Biochemist: What is the target, and where is the site?

Structural biologist: It is a DUF4878 domain-containing protein from an unclassified Xanthomonadaceae bacterium, possibly just one domain of it. The site spans helices, strands and loops, mixing charged and hydrophobic side chains.

Biochemist: The target sequence is MMRAFKWAFIALFAMTLLAACGKKSPEDVARAFVEKSYAGDAEAVIAMLHVSEKAVAKPGEKELMTGKLRAMVAEYKAEAEERGGVDKITTEGAESHPGDGKRASVNVTVHFKQGTSTQERVYLVETDKGWRVQLGMF

The starting design, an 88-residue minibinder, is GEEEEEEEVLREYERFLDLLRNGDFARFLDNDYEFFSVLEDLSDEQKATLYREMVKALEEQGDRMTPEQRRRFRRAIRIFYIFAPPPP

A model of the two together, with the target as the first chain:
């Protein structure tokens, strides 16, 4: 069987799956969340969130929440621009928290090109689809 | 069980409300994980009261906060508004 598959399958699918659907550590998710927030990528930010069904159960709630999230991400971007742009982002190791689901937090430091910095504490919950950011209770 | 969880939510609500009213912003911000962990379980009236008190604290006592405390406090207000808005 020339469908090779033994190695090309493993390497190709692994790279494709990691690029598309790979399980990221809570540190990786928190870093990406902060990076995408300050970059103004609202769709990427929204895709990383965990939102309980209870929080958006009523008609229109999801759309309203989504609009507010886009506004919030725009504010992050404006802050980054005011500080000369993001230079680098560093993380501390994840801290586990007690709870029913797997919960963690990650301290993320954003270093701006003008030399200032700020710290973001990102809360996360592990779901069946991997780690997701929890910005509030749901 | 469930009654114990409801009692804990009420206790945390009252604690955070007291921290805001007493101007203990350092302690309020040091416990922000616990604050966000109970928001969904609050009643609409409790959410509205907390939101109003947070906005009031920033407006009336924001000059008593450090710049970093003020930034974190505004962030908390925005997150609270996004995920646990007061009823219309």
């Amino acid at each position: 069987m020339m469908r090779a598959f033994k190695w090309a399958f493993i390497a190709l699918f692994a790279m494709t799956l990691l690029a598309a659907c790979g399980k990221k550590s809570p540190e990786d998710v928190a870093r990406a969340f902060v990076e995408k927030s300050y970059a103004g990528d609202a769709e990427a930010v929204i895709a990383m969130l965990h939102v309980s069904e209870k929080a958006v159960a009523k008609p229109g709630e999801k759309e309203l929440m989504t609009g507010k999230l886009r506004a919030m991400v725009a504010e992050y971007k404006a802050e980054a621009e005011e500080r000369g742009g993001v230079d680098k982002i560093t993380t501390e190791g994840a801290e586990s928290h007690p709870g029913d689901g797997k919960r963690a937090s990650v301290n993320v430091t954003v270093h701006f090109k003008q030399g200032t910095s700020t710290q973001e504490r990102v809360y996360l919950v592990e779901t069946d689809k991997g780690w997701r950011v929890q910005l509030g209770m749901f | 069980g469930e009654e114990e969880e409801e009692e804990e939510v009420l206790r945390e609500y009252e604690r955070f409300l007291d921290l805001l009213r007493n101007g203990d912003f350092a302690r309020f911000l040091d416990n922000d994980y616990e604050f966000f962990s109970v928001l969904e379980d609050l009643s609409d009236e409790q959410k509205a009261t907390l939101y109003r008190e947070m906005v009031k604290a920033l407006e009336e006592q924001g000059d008593r906060m450090t710049p970093e405390q003020r930034r974190r406090f505004r962030r908390a207000i925005r997150i609270f508004y996004i995920f646990a808005p007061p009823p219309p």

Where do the outcomes come from?

Structural biologist: Structures and outcomes alike are computed, not measured. Each step makes substitutions in the best design so far and is compared with it.

Biochemist: Does Y33E, in the binder's third helix, damage binding?

Structural biologist: No, predicted binding is stable. The binder's Tyr33 rests against the target's His97 and Tyr123, while glutamate keeps only Tyr123. The ring seems dispensable in this pose, but the starting design stays.

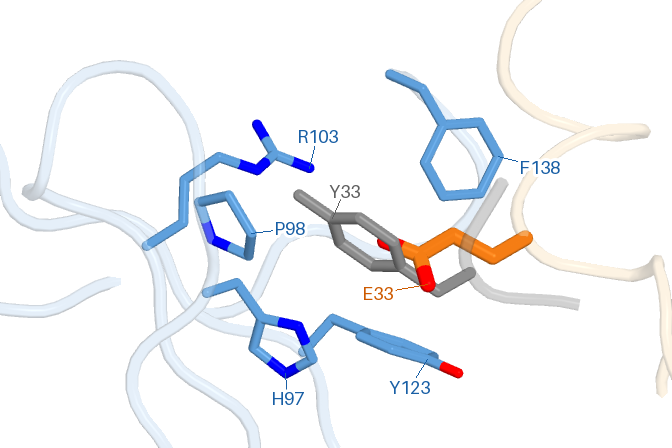
Y33E near the target's His97 and Tyr123, with the old side chain gray, the new one orange and target residues blue. Here and below, any dashes link polar atoms that lie close in one sampled model; some don't hold up in repeat predictions, and the text doesn't count them.

Biochemist: With E40A, R71N and P85L together, would the binder hold on more firmly?

Structural biologist: No, less firmly, by prediction. The binder's Glu40 originally hydrogen-bonds to the target's Ser52, and its Arg71 pairs with the target's Glu120; Pro85 has no steady partner. The variant cannot be placed reliably, so no single substitution can be blamed.

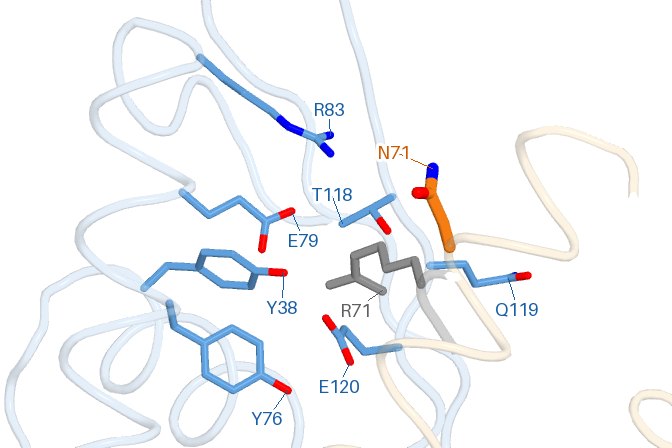
R71N with the target's Arg83, Thr118 and Glu120.

Biochemist: Does E68D improve recognition of the target?

Structural biologist: No, modelled recognition is unaffected. Glu68, in the binder's fifth helix, only grazes the target's Thr118 and Gln119. The shorter aspartate loses touch, apparently at little cost.

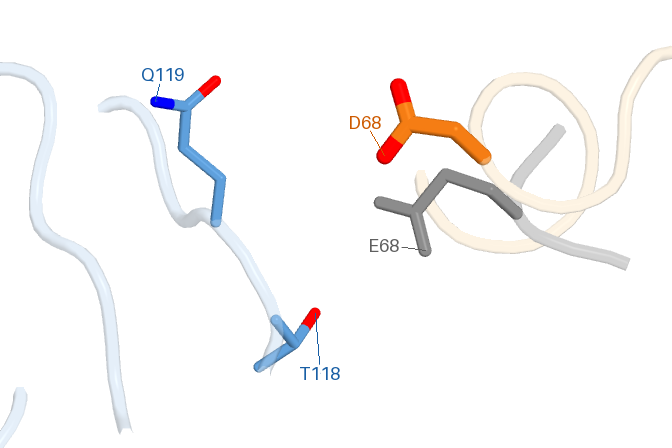
E68D beside the target's Thr118 and Gln119.

Biochemist: Is D41T likely to be harmful?

Structural biologist: No, it is predicted to be neutral. The binder's Asp41 forms a salt bridge with the target's Lys54, which uncharged threonine merely brushes. A new hydrogen bond from binder Tyr33 to target Arg103 might compensate.

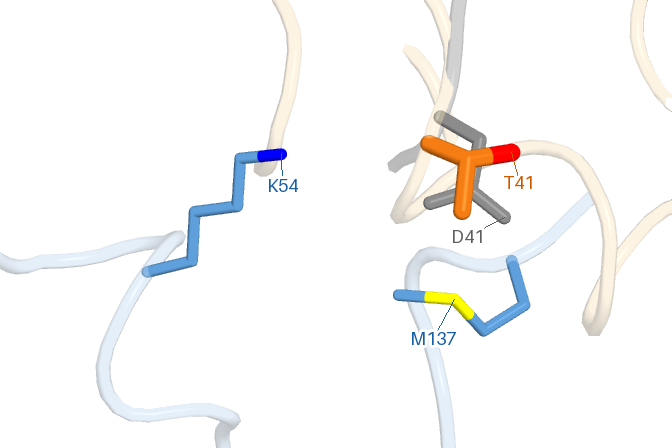
D41T with the target's Lys54 and Met137.

Biochemist: Is R75K likely to strengthen binding?

Structural biologist: No, the prediction is neutral. The binder's Arg75 lies against the target's Tyr76, hydrogen-bonds to it and pairs with target Glu120. Lysine drops the hydrogen bond but keeps the packing and salt bridge, which may be what matters.

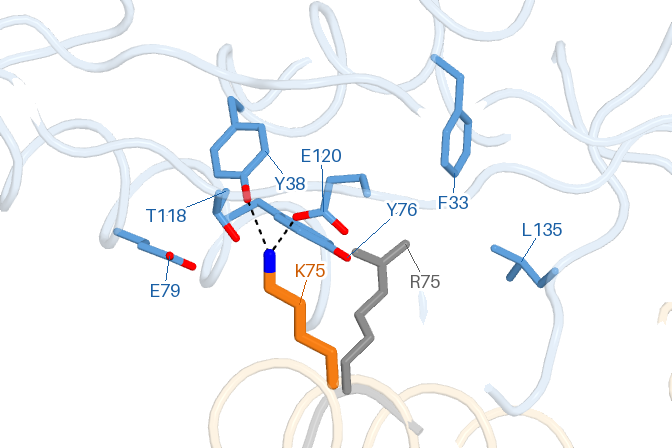
R75K near the target's Tyr76 and Glu120.

Biochemist: In which direction does E40R push binding?

Structural biologist: Nowhere; predicted binding stays put. The binder trades a hydrogen bond to the target's Ser52 for a backbone one with target Lys54. Position 40 seems to tolerate either charge.

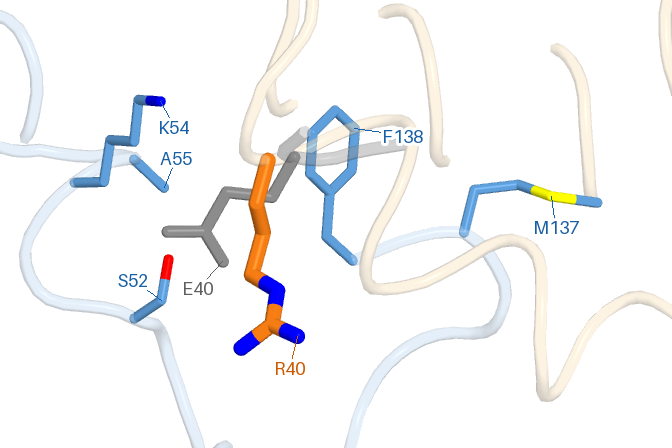
E40R with the target's Ser52 and Lys54.

Biochemist: Does V38F damage binding?

Structural biologist: No, computed binding holds steady. At this third-helix position neither valine nor phenylalanine steadily touches the target, so the added bulk probably has nothing to grip.

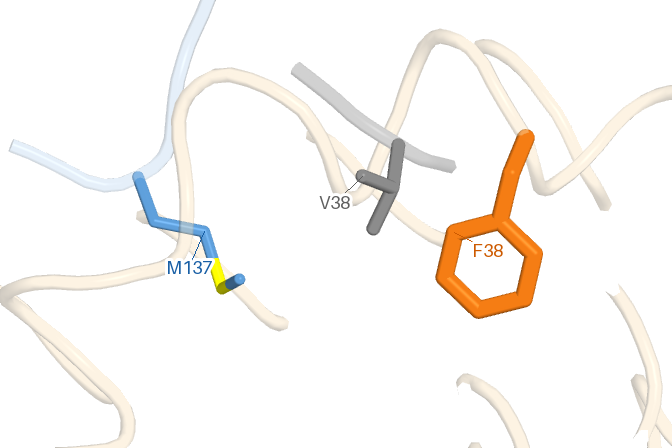
V38F and the target's Met137.

Biochemist: Would V38A, E68T and R75I give a firmer hold?

Structural biologist: No, the predicted hold is weaker. The binder's Ala38 and Thr68 have no steady partners. Its Ile75 gives up the target's Tyr76 and Glu120 for Met137 and Phe138. Since lysine was tolerated there, I suspect the lost positive charge, though the three changes are not separated.

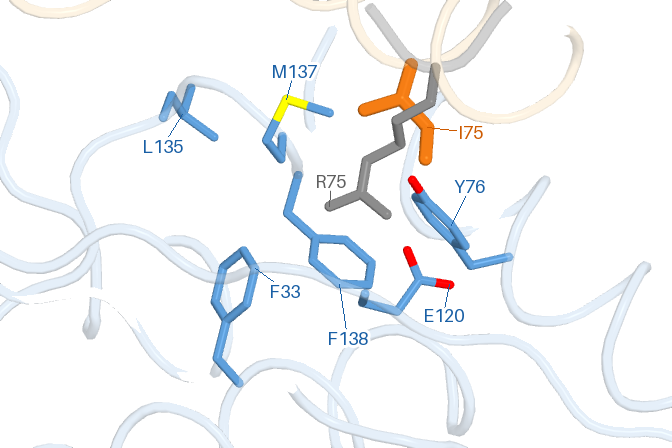
R75I among the target's Tyr76, Glu120, Met137 and Phe138.

Biochemist: Does S37E improve recognition?

Structural biologist: No, it is predicted to be unchanged. The binder's Ser37 skims the target's Met137. Glutamate instead skims target Arg103, a suitable opposite charge, but forms no salt bridge.

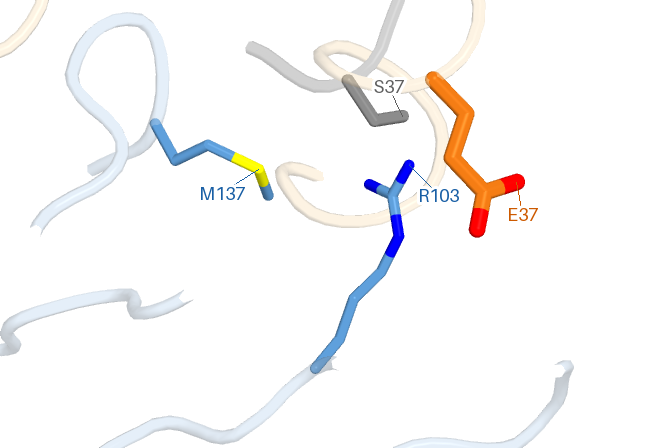
S37E with the target's Arg103 and Met137.

Biochemist: Is R71D likely to be harmful?

Structural biologist: No, likely neutral in the model. The binder's Arg71 pairs with the target's Glu120 but sits near the like-charged target Arg83. Aspartate removes both attraction and repulsion, which may cancel, and keeps a hydrogen bond to target Thr118.

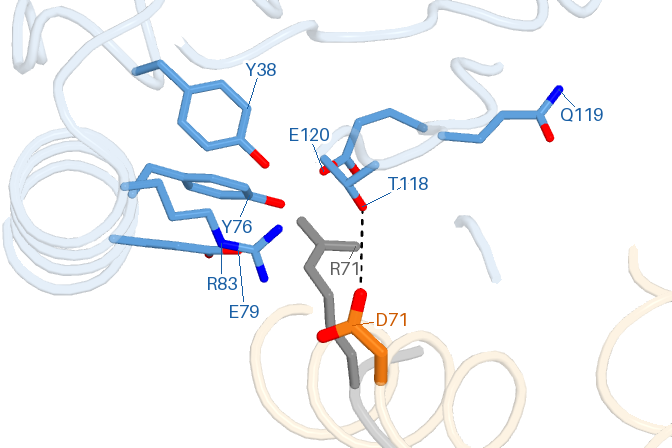
R71D near the target's Arg83, Thr118 and Glu120.

Biochemist: Is Y81D likely to strengthen binding?

Structural biologist: Yes, that is the prediction. Tyr81, in the binder's fifth helix, simply leans on the target's Lys68. Aspartate keeps that contact and adds a salt bridge and a backbone hydrogen bond, so matching the lysine's charge probably explains the gain. This becomes the best design so far.

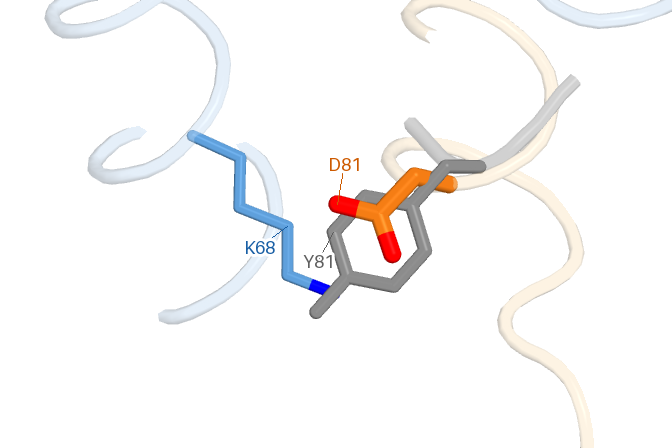
Y81D beside the target's Lys68.

Biochemist: Which way do D32G, M65W and R78M push binding?

Structural biologist: Neither way, as modelled. The binder's Gly32 loses aspartate's links to the target's Arg121 and Tyr123, and binder loop position 65 stays out of contact. Its Met78 rests on the target's Met72 and Glu75, without arginine's salt bridge to the latter. The losses may be minor or offset; the set is not kept.

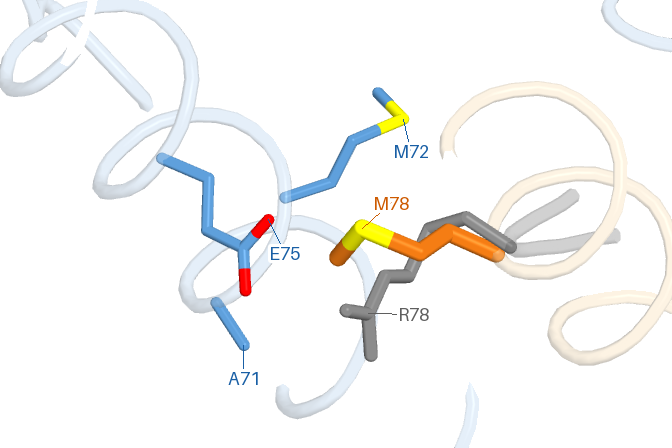
R78M with the target's Ala71, Met72 and Glu75.

Biochemist: Does P86A damage binding?

Structural biologist: No, predicted binding is stable. Neither proline nor alanine in the binder's tail has a lasting target contact here, so there seems little to lose.

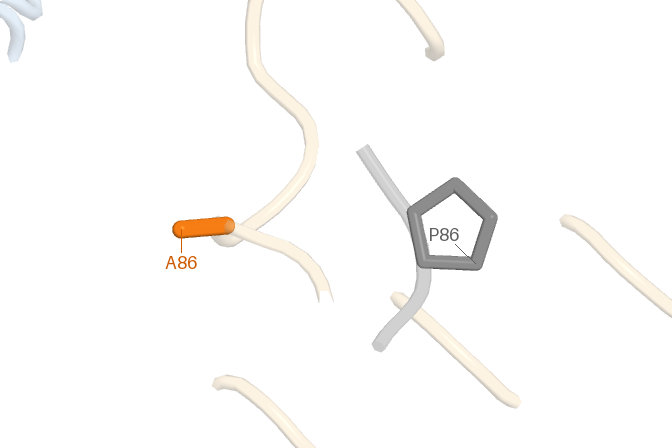
P86A, with the old binder laid onto the new pose and no target residue close enough to draw.

Biochemist: Would I82D make the binder hold on more firmly?

Structural biologist: No, far less firmly, by prediction. The binder's Ile82 nestles among the target's Met65, Lys68, Leu69 and Met72. With aspartate, no dependable pose emerges, probably because burying a charge in this largely hydrophobic patch is costly. The acid that suits position 81 does not suit its neighbour.

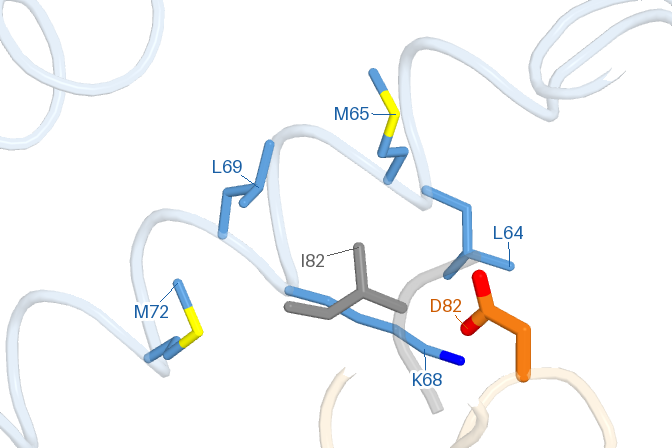
I82D laid onto the earlier design's pose, near the target's Met65, Lys68, Leu69 and Met72.

Biochemist: Do R72E, A76G and P85L improve recognition?

Structural biologist: No, predicted recognition worsens. The binder's Glu72 gains contact with the target's Phe138, Gly76 only grazes that region, as alanine did, and Leu85 loses proline's faint touch on target Lys68. These contacts hardly explain the drop. Glycine may loosen the helix, and P85L has now appeared in two weaker variants, but neither is isolated.

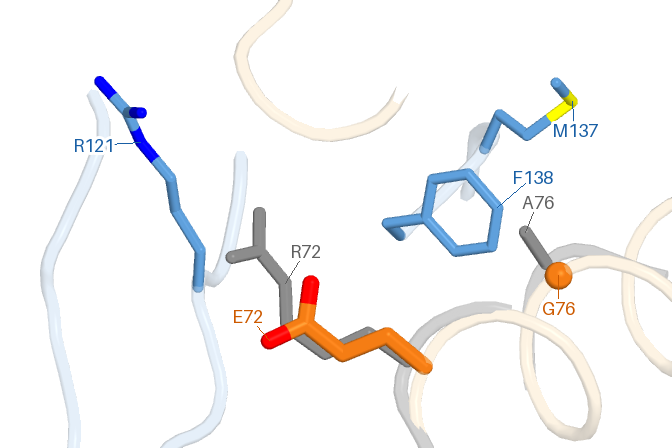
R72E and A76G near the target's Arg121, Met137 and Phe138.

Biochemist: Are D32G, S37D and F80V likely to be harmful?

Structural biologist: No, the predicted benefit is large, making this the best design so far. The binder's Asp37, where serine had no steady partner, forms a salt bridge with the target's Arg103 and a hydrogen bond with Gln134. Gly32 again gives up aspartate's bonds, and position 80 remains out of contact. Binder Tyr33 also gains hydrogen bonds to the backbone of the target's Glu95 and Ser105.

Asp37 is a plausible contributor, but the credit belongs to the set. Glutamate there was neutral in an earlier background, so charge alone is probably not enough.

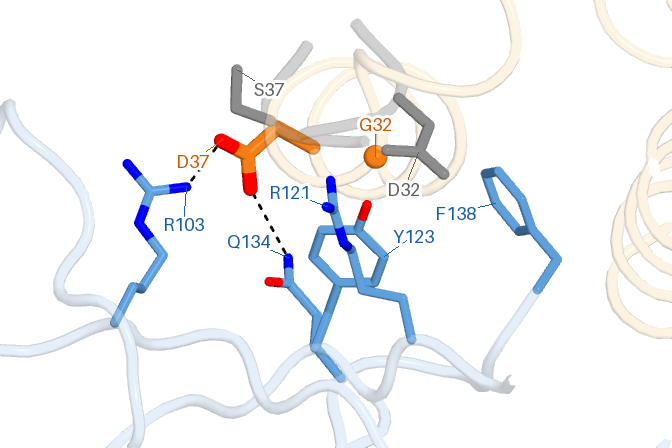
D32G and S37D with the target's Arg103, Arg121, Tyr123 and Gln134.

Biochemist: Are F28L, Y33P and I82V likely to strengthen binding?

Structural biologist: No, they are predicted to weaken it. The binder's Leu28 newly touches the target's Phe138, but Pro33 keeps only Tyr123 from tyrosine's broad network, and Val82 exchanges target Met72 for Met65. Proline cannot make those hydrogen bonds and may distort the helix, though the smaller valine could also contribute.

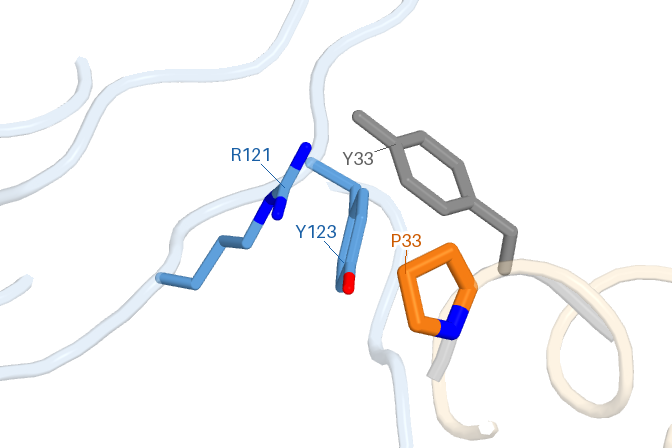
Y33P near the target's Arg121 and Tyr123, with the old binder laid onto the new pose.

Biochemist: In which direction does I79T push binding?

Structural biologist: Downward, in the prediction. The binder's Ile79 only brushes the target's Gly136, Met137 and Phe138, threonine brushes Leu135, and binder Tyr33 loses its packing against target Ser105. Such light contacts explain little; perhaps a polar group suits this hydrophobic neighbourhood poorly.

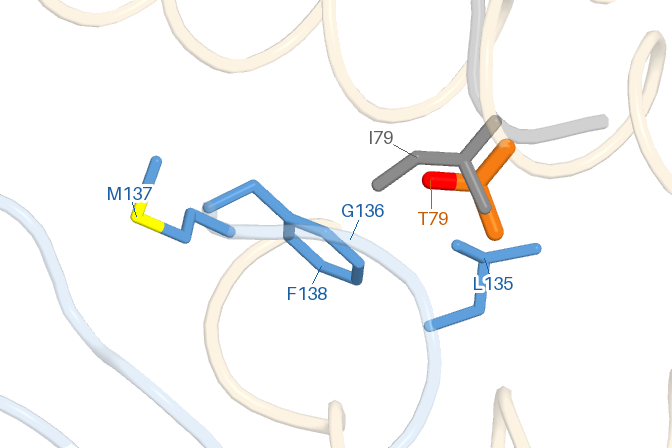
I79T beside the target's Leu135, Gly136, Met137 and Phe138.

Biochemist: Which design is best overall?

Structural biologist: The one carrying Y81D, D32G, S37D and F80V, which is predicted to bind far better than the start, with a confidently modelled interface. Its sequence is GEEEEEEEVLREYERFLDLLRNGDFARFLDNGYEFFDVLEDLSDEQKATLYREMVKALEEQGDRMTPEQRRRFRRAIRIVDIFAPPPP

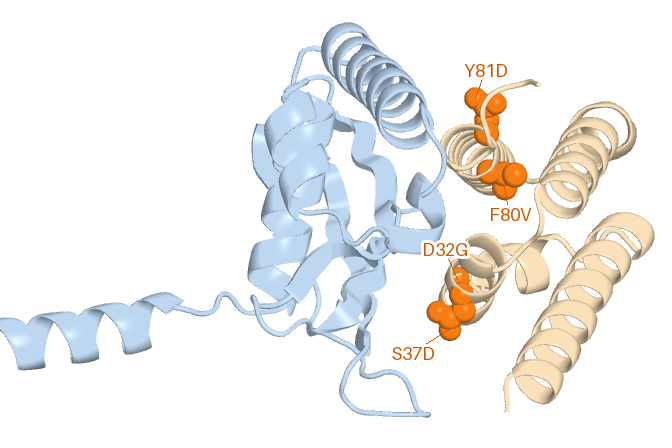
The final complex, with the target pale blue, the binder pale orange and side chains that differ from the start as orange spheres.

Biochemist: So what does this target want from a binder?

Structural biologist: The predictions favor hydrophobic anchors bordered by matched charges. On the binder's fifth helix, that means isoleucine at 82 against the target's Leu69 and Met72, aspartate at 81 for its Lys68, isoleucine over threonine at 79, and probably a positive side chain at 75 for its Glu120. On the third helix they favor Asp37 facing the target's Arg103, alongside Gly32 and Val80, with Tyr33 reaching the target's strands, although glutamate was tolerated at 33 early on. The binder's Phe36 and Phe83 add hydrophobic packing but were never varied.

Extra bulk at binder position 38, or charge reversal at 40 or 71, brings no predicted gain. The clearest thing to avoid is an acid at 82. Proline at 33, glycine at 76 and leucine at 85 are also suspect, though each appeared only with other substitutions.